# Substitutions in a minibinder against CyaY

The starting design was a helical minibinder of 91 residues, set against the iron-sulfur cluster assembly protein CyaY from Buchnera aphidicola. All structures and effects described here came from computational prediction, not from measurement.

Target sequence: MNNTLLFNHVFKKTLSIIDNELNRFVQYVDIDYIYQNNMINIIFENKKRIIINAQEYLNQLWMGTSKQGYHFIFKKKQWICIKTKKKFRDILKKEFLKQTNKKINFLKLKKIN

Starting binder sequence: MDDEDEAEFQEAKAIFERLKAEAERDGSPSEEDYQLLVRLAEKVGRLLRGSTDPALAKEYEDLLMEIDDLKNSYLFLFSILFDDADARRRR

This is the structural model for those sequences.
Amino acid sequence: MNNTLLFNHVFKKTLSIIDNELNRFVQYVDIDYIYQNNMINIIFENKKRIIINAQEYLNQLWMGTSKQGYHFIFKKKQWICIKTKKKFRDILKKEFLKQTNKKINFLKLKKIN
Amino acid sequence: MDDEDEAEFQEAKAIFERLKAEAERDGSPSEEDYQLLVRLAEKVGRLLRGSTDPALAKEYEDLLMEIDDLKNSYLFLFSILFDDADARRRR
């Protein structure tokens, strides 16, 4: 699979994984989210947000939190931040814990097929 | 890099630097500025796709990442403004 086709596949799979987890999580926590146009926009009770998007020309996932934006490349079946080498899953988990005081593990983001 | 590609890149860079400076000064993005950033990203993305020189590709990648950051920050701000208006209507 060439890099562009692989990127498109794993990015869409990533959004699907997040969508499935958020659909269950909204039953326990007062959050909302919008999944459209190849983007997920998560809205917390305190009105802070996470936005997850793509830059297809770079084969990169982008995530914005209230604090900063991150660029990720896909390596070894997971998304890795270009600047910090931290895992997308870990940053996402940390932000959810901070904003909701609840743990959501996003376990399927650990290894994306 | 051919002369036309170089001119196109320098034009995109100049427009981006102006928009970046305006965003840092004002912080109130317009829809028109967002759409211009979308067009700039596509222009530089096409230059990157057509490039065979690693040094030029690196320059294109670096600018595209900066454009992407600013463009996506506008989406972040627009989403906040949209939610505030929707919340008022639903009260």
């Amino acid at each position: 699979m060439n890099n562009t086709l692989l990127f498109n596949h794993v990015f869409k799979k990533t959004l699907s994984i997040i969508d499935n987890e958020l659909n269950r999580f909204v039953q326990y926590v007062d959050i909302d989210y919008i999944y459209q146009n190849n983007m997920i926009n998560i809205i917390f009770e305190n009105k802070k947000r996470i936005i997850i998007n793509a830059q297809e020309y770079l084969n990169q996932l982008w995530m914005g939190t209230s604090k900063q934006g991150y660029h990720f490349i896909f390596k070894k079946k997971q998304w890795i931040c270009i600047k910090t080498k931290k895992k997308f899953r870990d940053i996402l988990k940390k932000e959810f814990l901070k904003q909701t005081n609840k743990k959501i593990n996003f376990l399927k983001l650990k290894k994306i097929n | 890099m051919d002369d036309e590609d170089e001119a196109e890149f320098q034009e995109a860079k100049a427009i981006f630097e102006r928009l970046k400076a305006e965003a840092e000064r004002d912080g109130s993005p317009s829809e028109e500025d967002y759409q211009l950033l979308v067009r700039l990203a596509e222009k530089v993305g096409r230059l990157l796709r057509g490039s065979t020189d690693p040094a030029l590709a690196k320059e294109y990648e670096d600018l595209l990442m900066e454009i992407d950051d600013l463009k996506n920050s506008y989406l972040f701000l627009f989403s906040i403004l949209f939610d505030d208006a929707d919340a008022r209507r639903r009260r």

The binder's third helix lay across the target. At one end, binder E61, L64 and M65 gathered around target L58, while R49 from the binder's second helix rested on target Y57. In the middle, binder D68, D69 and N72 hydrogen-bonded to target Q55, W62, H71 and N53. Farther along, binder F76, S79, I80 and D83 surrounded the target's own R49. Each trial was compared with the baseline, the best design up to that point.

## Trial 1: L to F at position 64

Binder L64 packed against target Q55, Y57 and L58. Replacing it with F was predicted to be severely damaging, and no reliable binding pose emerged. A rigid aromatic ring may not have fitted the space that leucine filled.

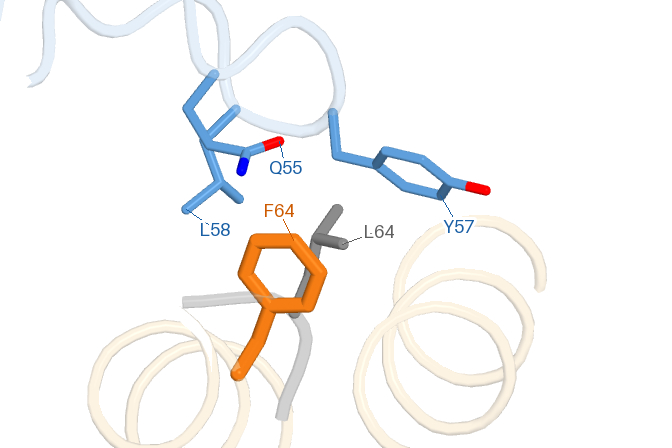
L to F at binder position 64 near target Q55, Y57 and L58, with the old side chain gray, the new one orange and target residues blue. Throughout, dashed lines are the polar contacts of just the one model drawn; the description keeps to bonds found in a majority of the models.

## Trial 2: G to M at position 45 and D to S at position 68

Binder G45 only grazed target Y57, whereas D68 hydrogen-bonded to target Q55 and packed against Q55 and H71. The pair was predicted to be severely damaging and left the binder's placement uncertain. Methionine could have crowded Y57, or serine could have been too short to reach Q55; this trial could not separate the two.

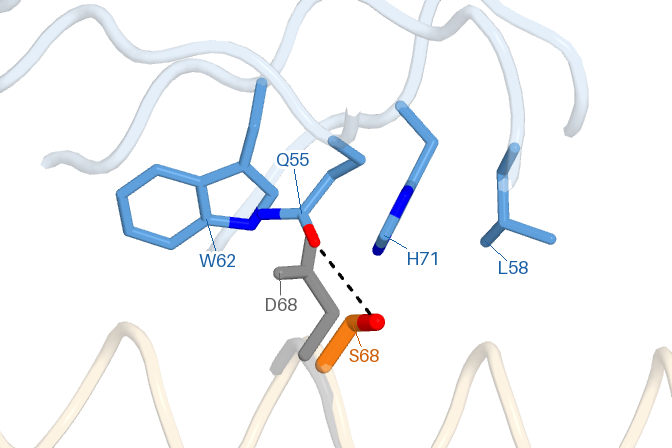
D to S at binder position 68, with target Q55, L58, W62 and H71.

## Trial 3: G to I at position 45

Binder G45, with no side chain, lay at the edge of target Y57. Isoleucine here was predicted to be damaging. It did pack against Y57, but the binder shifted and its M65 lost contact with target L58. The added bulk probably disturbed a close approach that glycine had allowed.

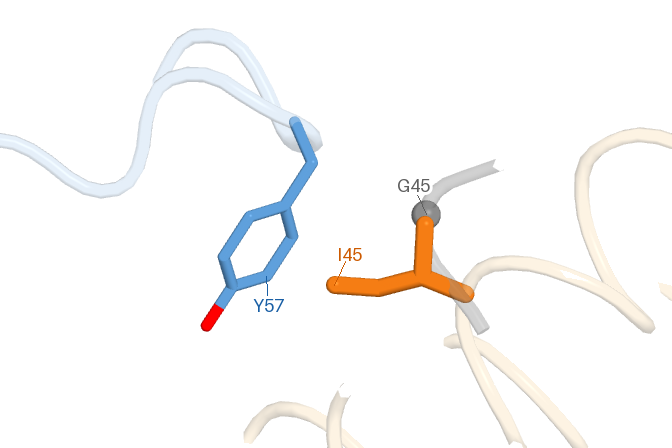
G to I at binder position 45, beside target Y57.

## Trial 4: L to I at position 64 and M to F at position 65

Both binder residues touched target L58, with L64 also meeting Q55 and Y57, and M65 meeting H71. Together the substitutions were predicted to be severely damaging, with no dependable pose. Isoleucine branches closer to the backbone than leucine, and phenylalanine is stiffer than methionine, so either might have spoiled the fit.

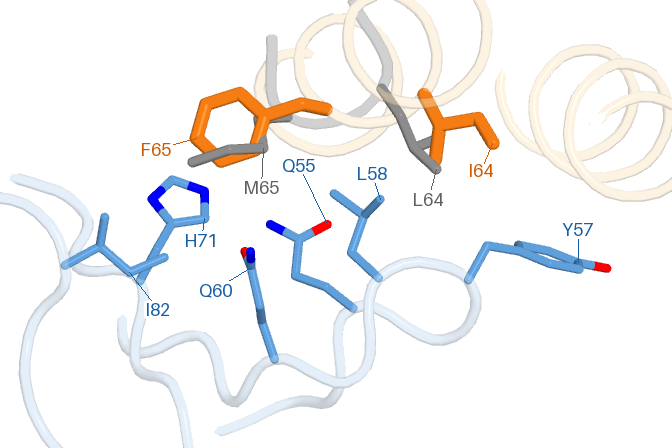
L to I at binder position 64 and M to F at position 65, with target Q55, Y57, L58 and H71.

## Trial 5: A to V at position 41

Binder A41, in the second helix, made only glancing contact with target Q55. Valine was predicted to be advantageous, and this design became the baseline. V41 packed against target Y57, and binder F76 gained contact with target G64. A modestly larger hydrophobic side chain seems to have reached the tyrosine ring without crowding it.

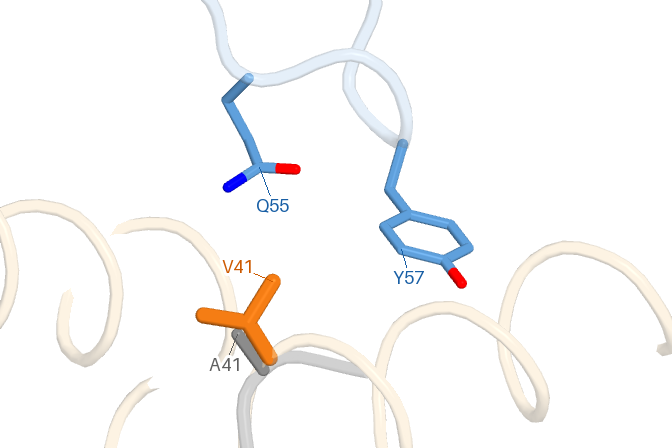
A to V at binder position 41, with target Q55 and Y57.

## Trial 6: M to F at position 65

Binder M65 lay against target L58 and H71. On its own, phenylalanine was predicted to be tolerated, with no gain, so the baseline stayed. The ring kept H71 and traded L58 for target Q60 and K83, while hydrogen bonds from binder D69 and S79 were lost. This pointed to position 64 as the likelier problem in trial 4, although the baseline had changed since then.

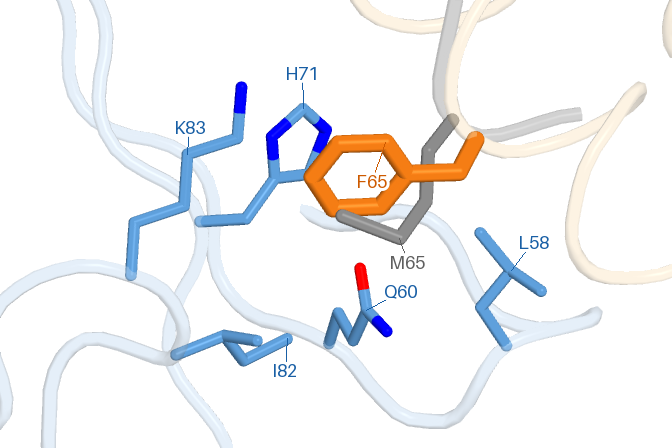
M to F at binder position 65, with target L58, Q60, H71 and K83.

## Trial 7: E to K at position 61

Binder E61 packed against target L58. The charge reversal was predicted to be tolerated but brought no improvement. Lysine still touched L58, suggesting that the contact used the side chain's carbon atoms rather than its charge. Elsewhere, binder S79 lost its packing against target R49, and binder D84 lost a salt bridge it made there in the baseline.

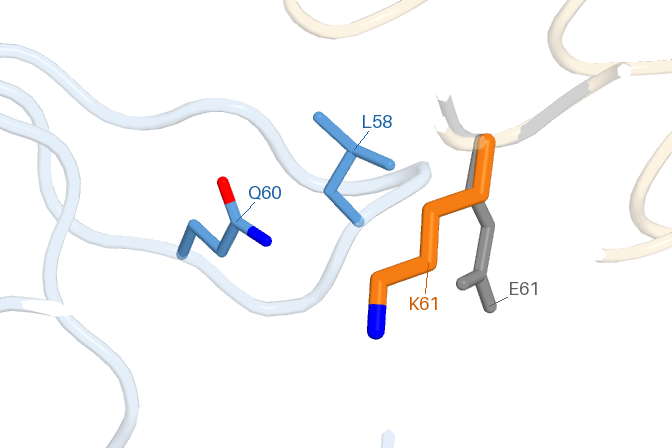
E to K at binder position 61, with target L58 and Q60.

## Trial 8: E to A at position 61

This substitution shortened the same binder side chain, which rested on target L58. It too was predicted to be tolerated, leaving the baseline unchanged. Alanine scarcely reached L58, and binder S79 loosened its hold on target R49. Apparently neither charge nor length mattered much at position 61.

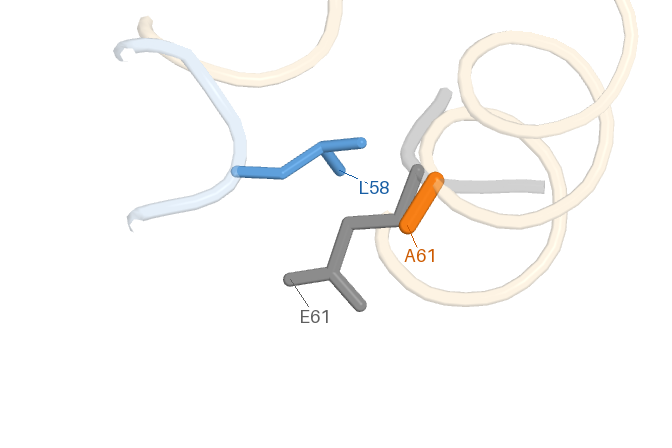
E to A at binder position 61, beside target L58.

## Trial 9: D to N at position 68

Binder D68 both packed against and hydrogen-bonded to target Q55. Asparagine, nearly the same shape but uncharged, was predicted to be damaging. The packing survived but the hydrogen bond did not, and binder D69 lost its bond to target W62. The carboxylate was probably the better acceptor for the glutamine's amide, which may also bear on the serine in trial 2.

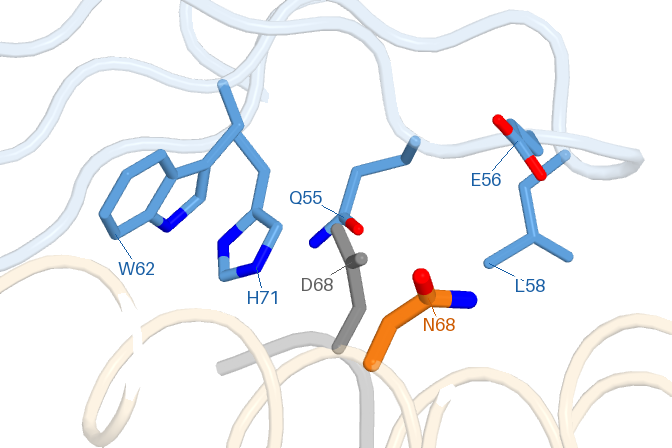
D to N at binder position 68, with target Q55, W62 and H71.

## Trial 10: E to Y at position 42 and F to W at position 76

Binder E42 hydrogen-bonded to and lay against target Y57, while F76 sat among target R49, I51, G64 and T65. The combination was predicted to be tolerated and was not carried forward. Y42 kept only the packing, and W76 extended the old contacts to target S66, while binder S79 and D84 lost interactions with target R49. Gains and losses may have cancelled.

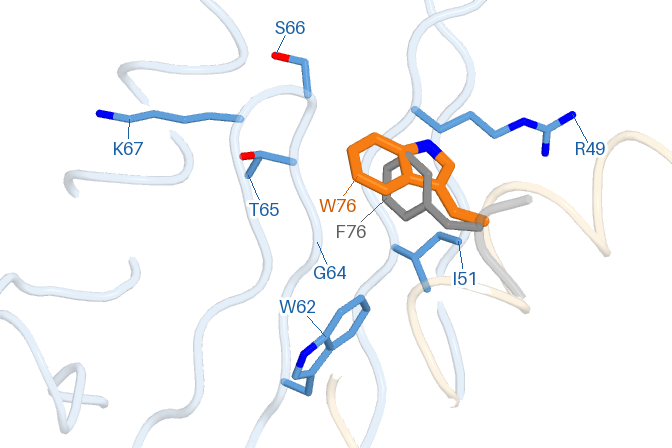
F to W at binder position 76, with target R49, I51, G64, T65 and S66.

## Trial 11: R to D at position 90

Binder R90, in the fourth helix, just brushed target D32. Aspartate was predicted to be tolerated, with no benefit. It made no lasting target contact, and binder S79 and D84 again lost interactions with target R49. The arginine had probably been too peripheral for its charge to count.

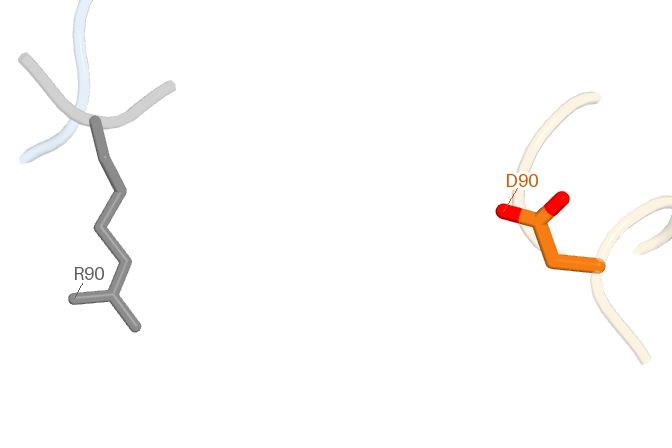
R to D at binder position 90, with the old binder overlaid on the new pose and no target residue near enough to draw.

## Trial 12: R to M at position 88 and R to Y at position 89

Binder R88 had no stable partner on the target, and R89 packed against target I34. The prediction was that the pair would be tolerated, and the baseline stood. Neither new residue held a target contact, and the salt bridge from binder D84 disappeared. These positions seemed to contribute little.

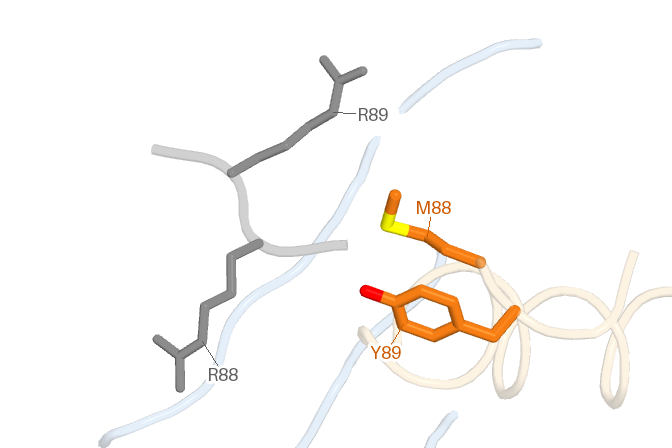
R to M at binder position 88 and R to Y at position 89, with the old binder overlaid on the new pose and no target residue within drawing range.

## Trial 13: A to H at position 87

Binder A87 made no consistent contact with the target. Histidine was predicted to be tolerated but no better. It found no partner either, which probably explains the neutral result, although binder S79 lost a hydrogen bond to target R49.

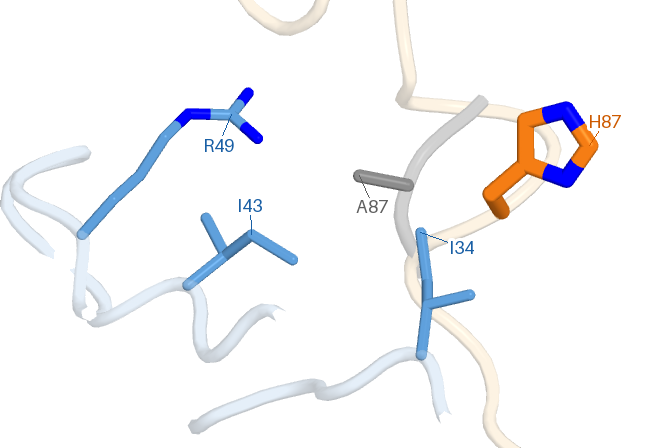
A to H at binder position 87, with target I34, I43 and R49.

## Trial 14: R to Q at position 90

Here a neutral side chain replaced binder R90, which lightly touched target D32. Like aspartate, it was predicted to be tolerated and was not kept. Q90 had no persistent target contact, and binder D84 lost its salt bridge. Positive, negative and neutral residues had now fared alike at this position.

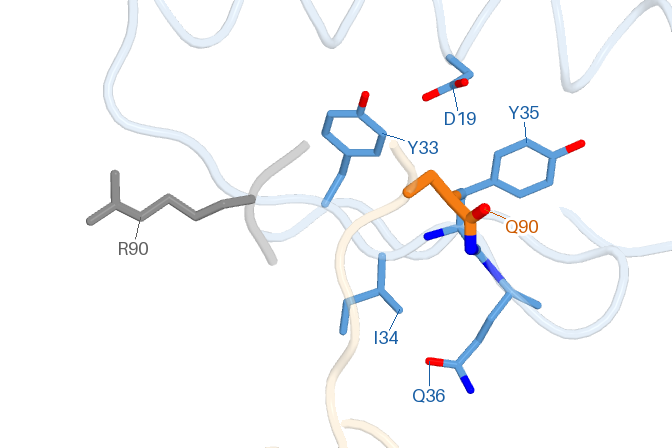
R to Q at binder position 90, with the old binder overlaid on the new pose and target Y33, I34, Y35 and Q36 nearby.

## Trial 15: R to P at position 46 and K to M at position 71

Binder R46 skimmed target Y57, and K71 skimmed target N53 and Q55. These substitutions together were predicted to be damaging. P46 packed against Y57 and M71 still grazed Q55, but binder L64 lost Y57 and binder D69 lost its bond to target W62. Proline lacks the backbone NH that helical hydrogen bonding needs and may have distorted the second helix, though neither substitution was tested alone.

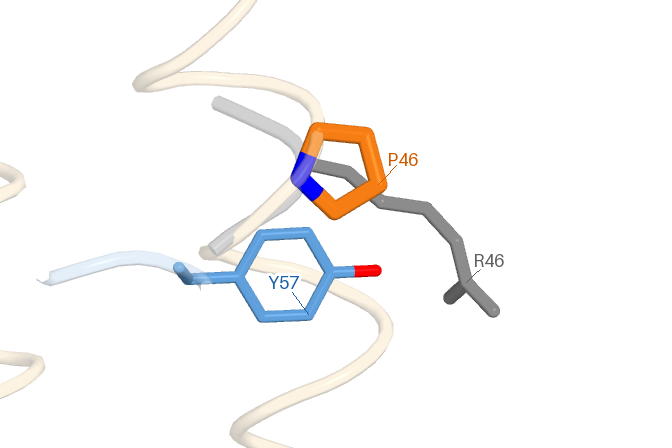
R to P at binder position 46, beside target Y57.

## Trial 16: G to M at position 45

This trial isolated a substitution from trial 2, at the binder glycine bordering target Y57. Methionine was predicted to be severely damaging. It packed against Y57, but binder R49 and L64 lost that tyrosine and binder E61 lost target L58. As with isoleucine, the new contact appeared to come at the expense of existing ones.

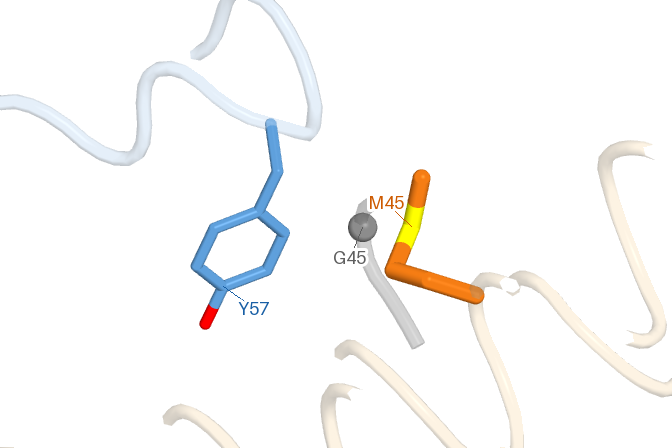
G to M at binder position 45, beside target Y57.

## Trial 17: E to L at position 42 and L to K at position 64

Binder E42 hydrogen-bonded to and packed against target Y57, and L64 nestled against Y57 and L58. The double substitution was predicted to be severely damaging, and no trustworthy pose remained. A charged lysine on this hydrophobic patch was the likelier cause, since position 42 had given up its hydrogen bond in trial 10 without net harm. Leucine's share remained unknown.

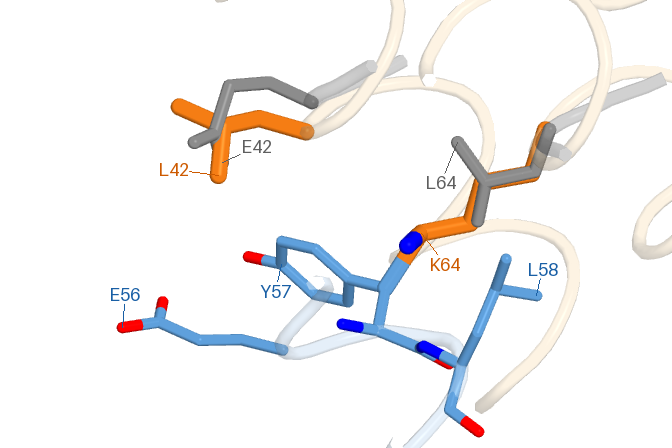
E to L at binder position 42 and L to K at position 64, with target E56, Y57 and L58.

## Trial 18: D to N at positions 69 and 84

Binder D69 hydrogen-bonded to target W62 and H71, and D84 formed a salt bridge with target R49. Neutralizing both was predicted to be advantageous, and the design became the baseline. N69 kept only the bond to W62, and N84 had no steady partner. Binder L75 gained target I51, binder F76 exchanged target T65 for W62, and binder S79 lost a hydrogen bond to target R49. Better hydrophobic packing may have outweighed the lost polar contacts, but neither substitution could be credited alone.

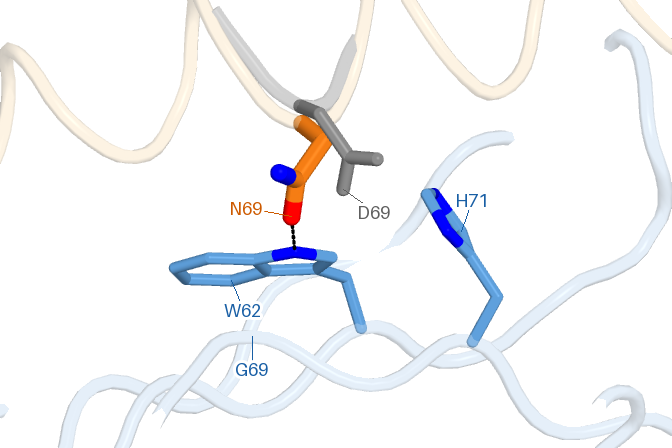
D to N at binder position 69, with target W62, G69 and H71.

## The resulting design

The best design overall carried A to V at position 41 and D to N at positions 69 and 84. It was predicted to be far better than the start, with a confidently modelled interface.

Final binder sequence: MDDEDEAEFQEAKAIFERLKAEAERDGSPSEEDYQLLVRLVEKVGRLLRGSTDPALAKEYEDLLMEIDNLKNSYLFLFSILFDNADARRRR

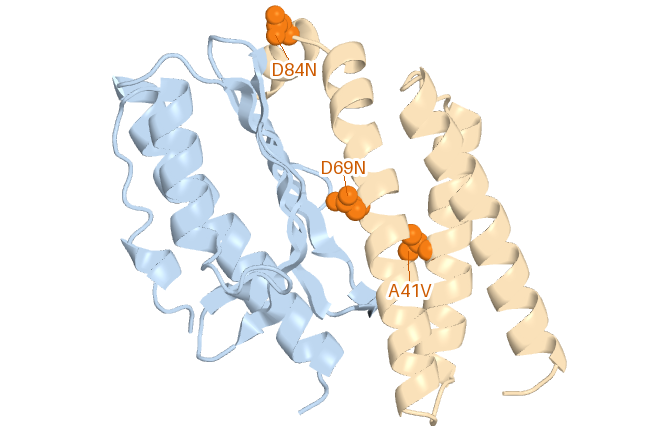
The whole final complex, with the target pale blue, the binder pale orange and the side chains that differ from the start as orange spheres.

## What this target wants from a binder

Around target Y57 and L58, the predictions favored closely fitted hydrophobic packing: valine at binder position 41, leucine at 64, methionine or phenylalanine at 65, and glycine at 45 to leave room. Every design that enlarged G45 or replaced L64 fared worse. Proline at 46 was also suspect, though tested only in a pair.

In the polar middle, they favored aspartate at binder position 68, bonded to target Q55 and, in the final model, H71. Even asparagine fell short there. At 69, asparagine bonded to target W62 in the best design, alongside asparagine at 84. Binder N72 bonded to target N53 but was never varied.

Near target R49, I51 and W62, the favored design placed an aromatic ring at binder position 76, with L75 packing beside it and S79 hydrogen-bonding to target N41 and R49. Binder R91 also formed a salt bridge with target D32, although its importance went untested. Positions 61 and 87 to 90 accepted varied side chains with no predicted gain.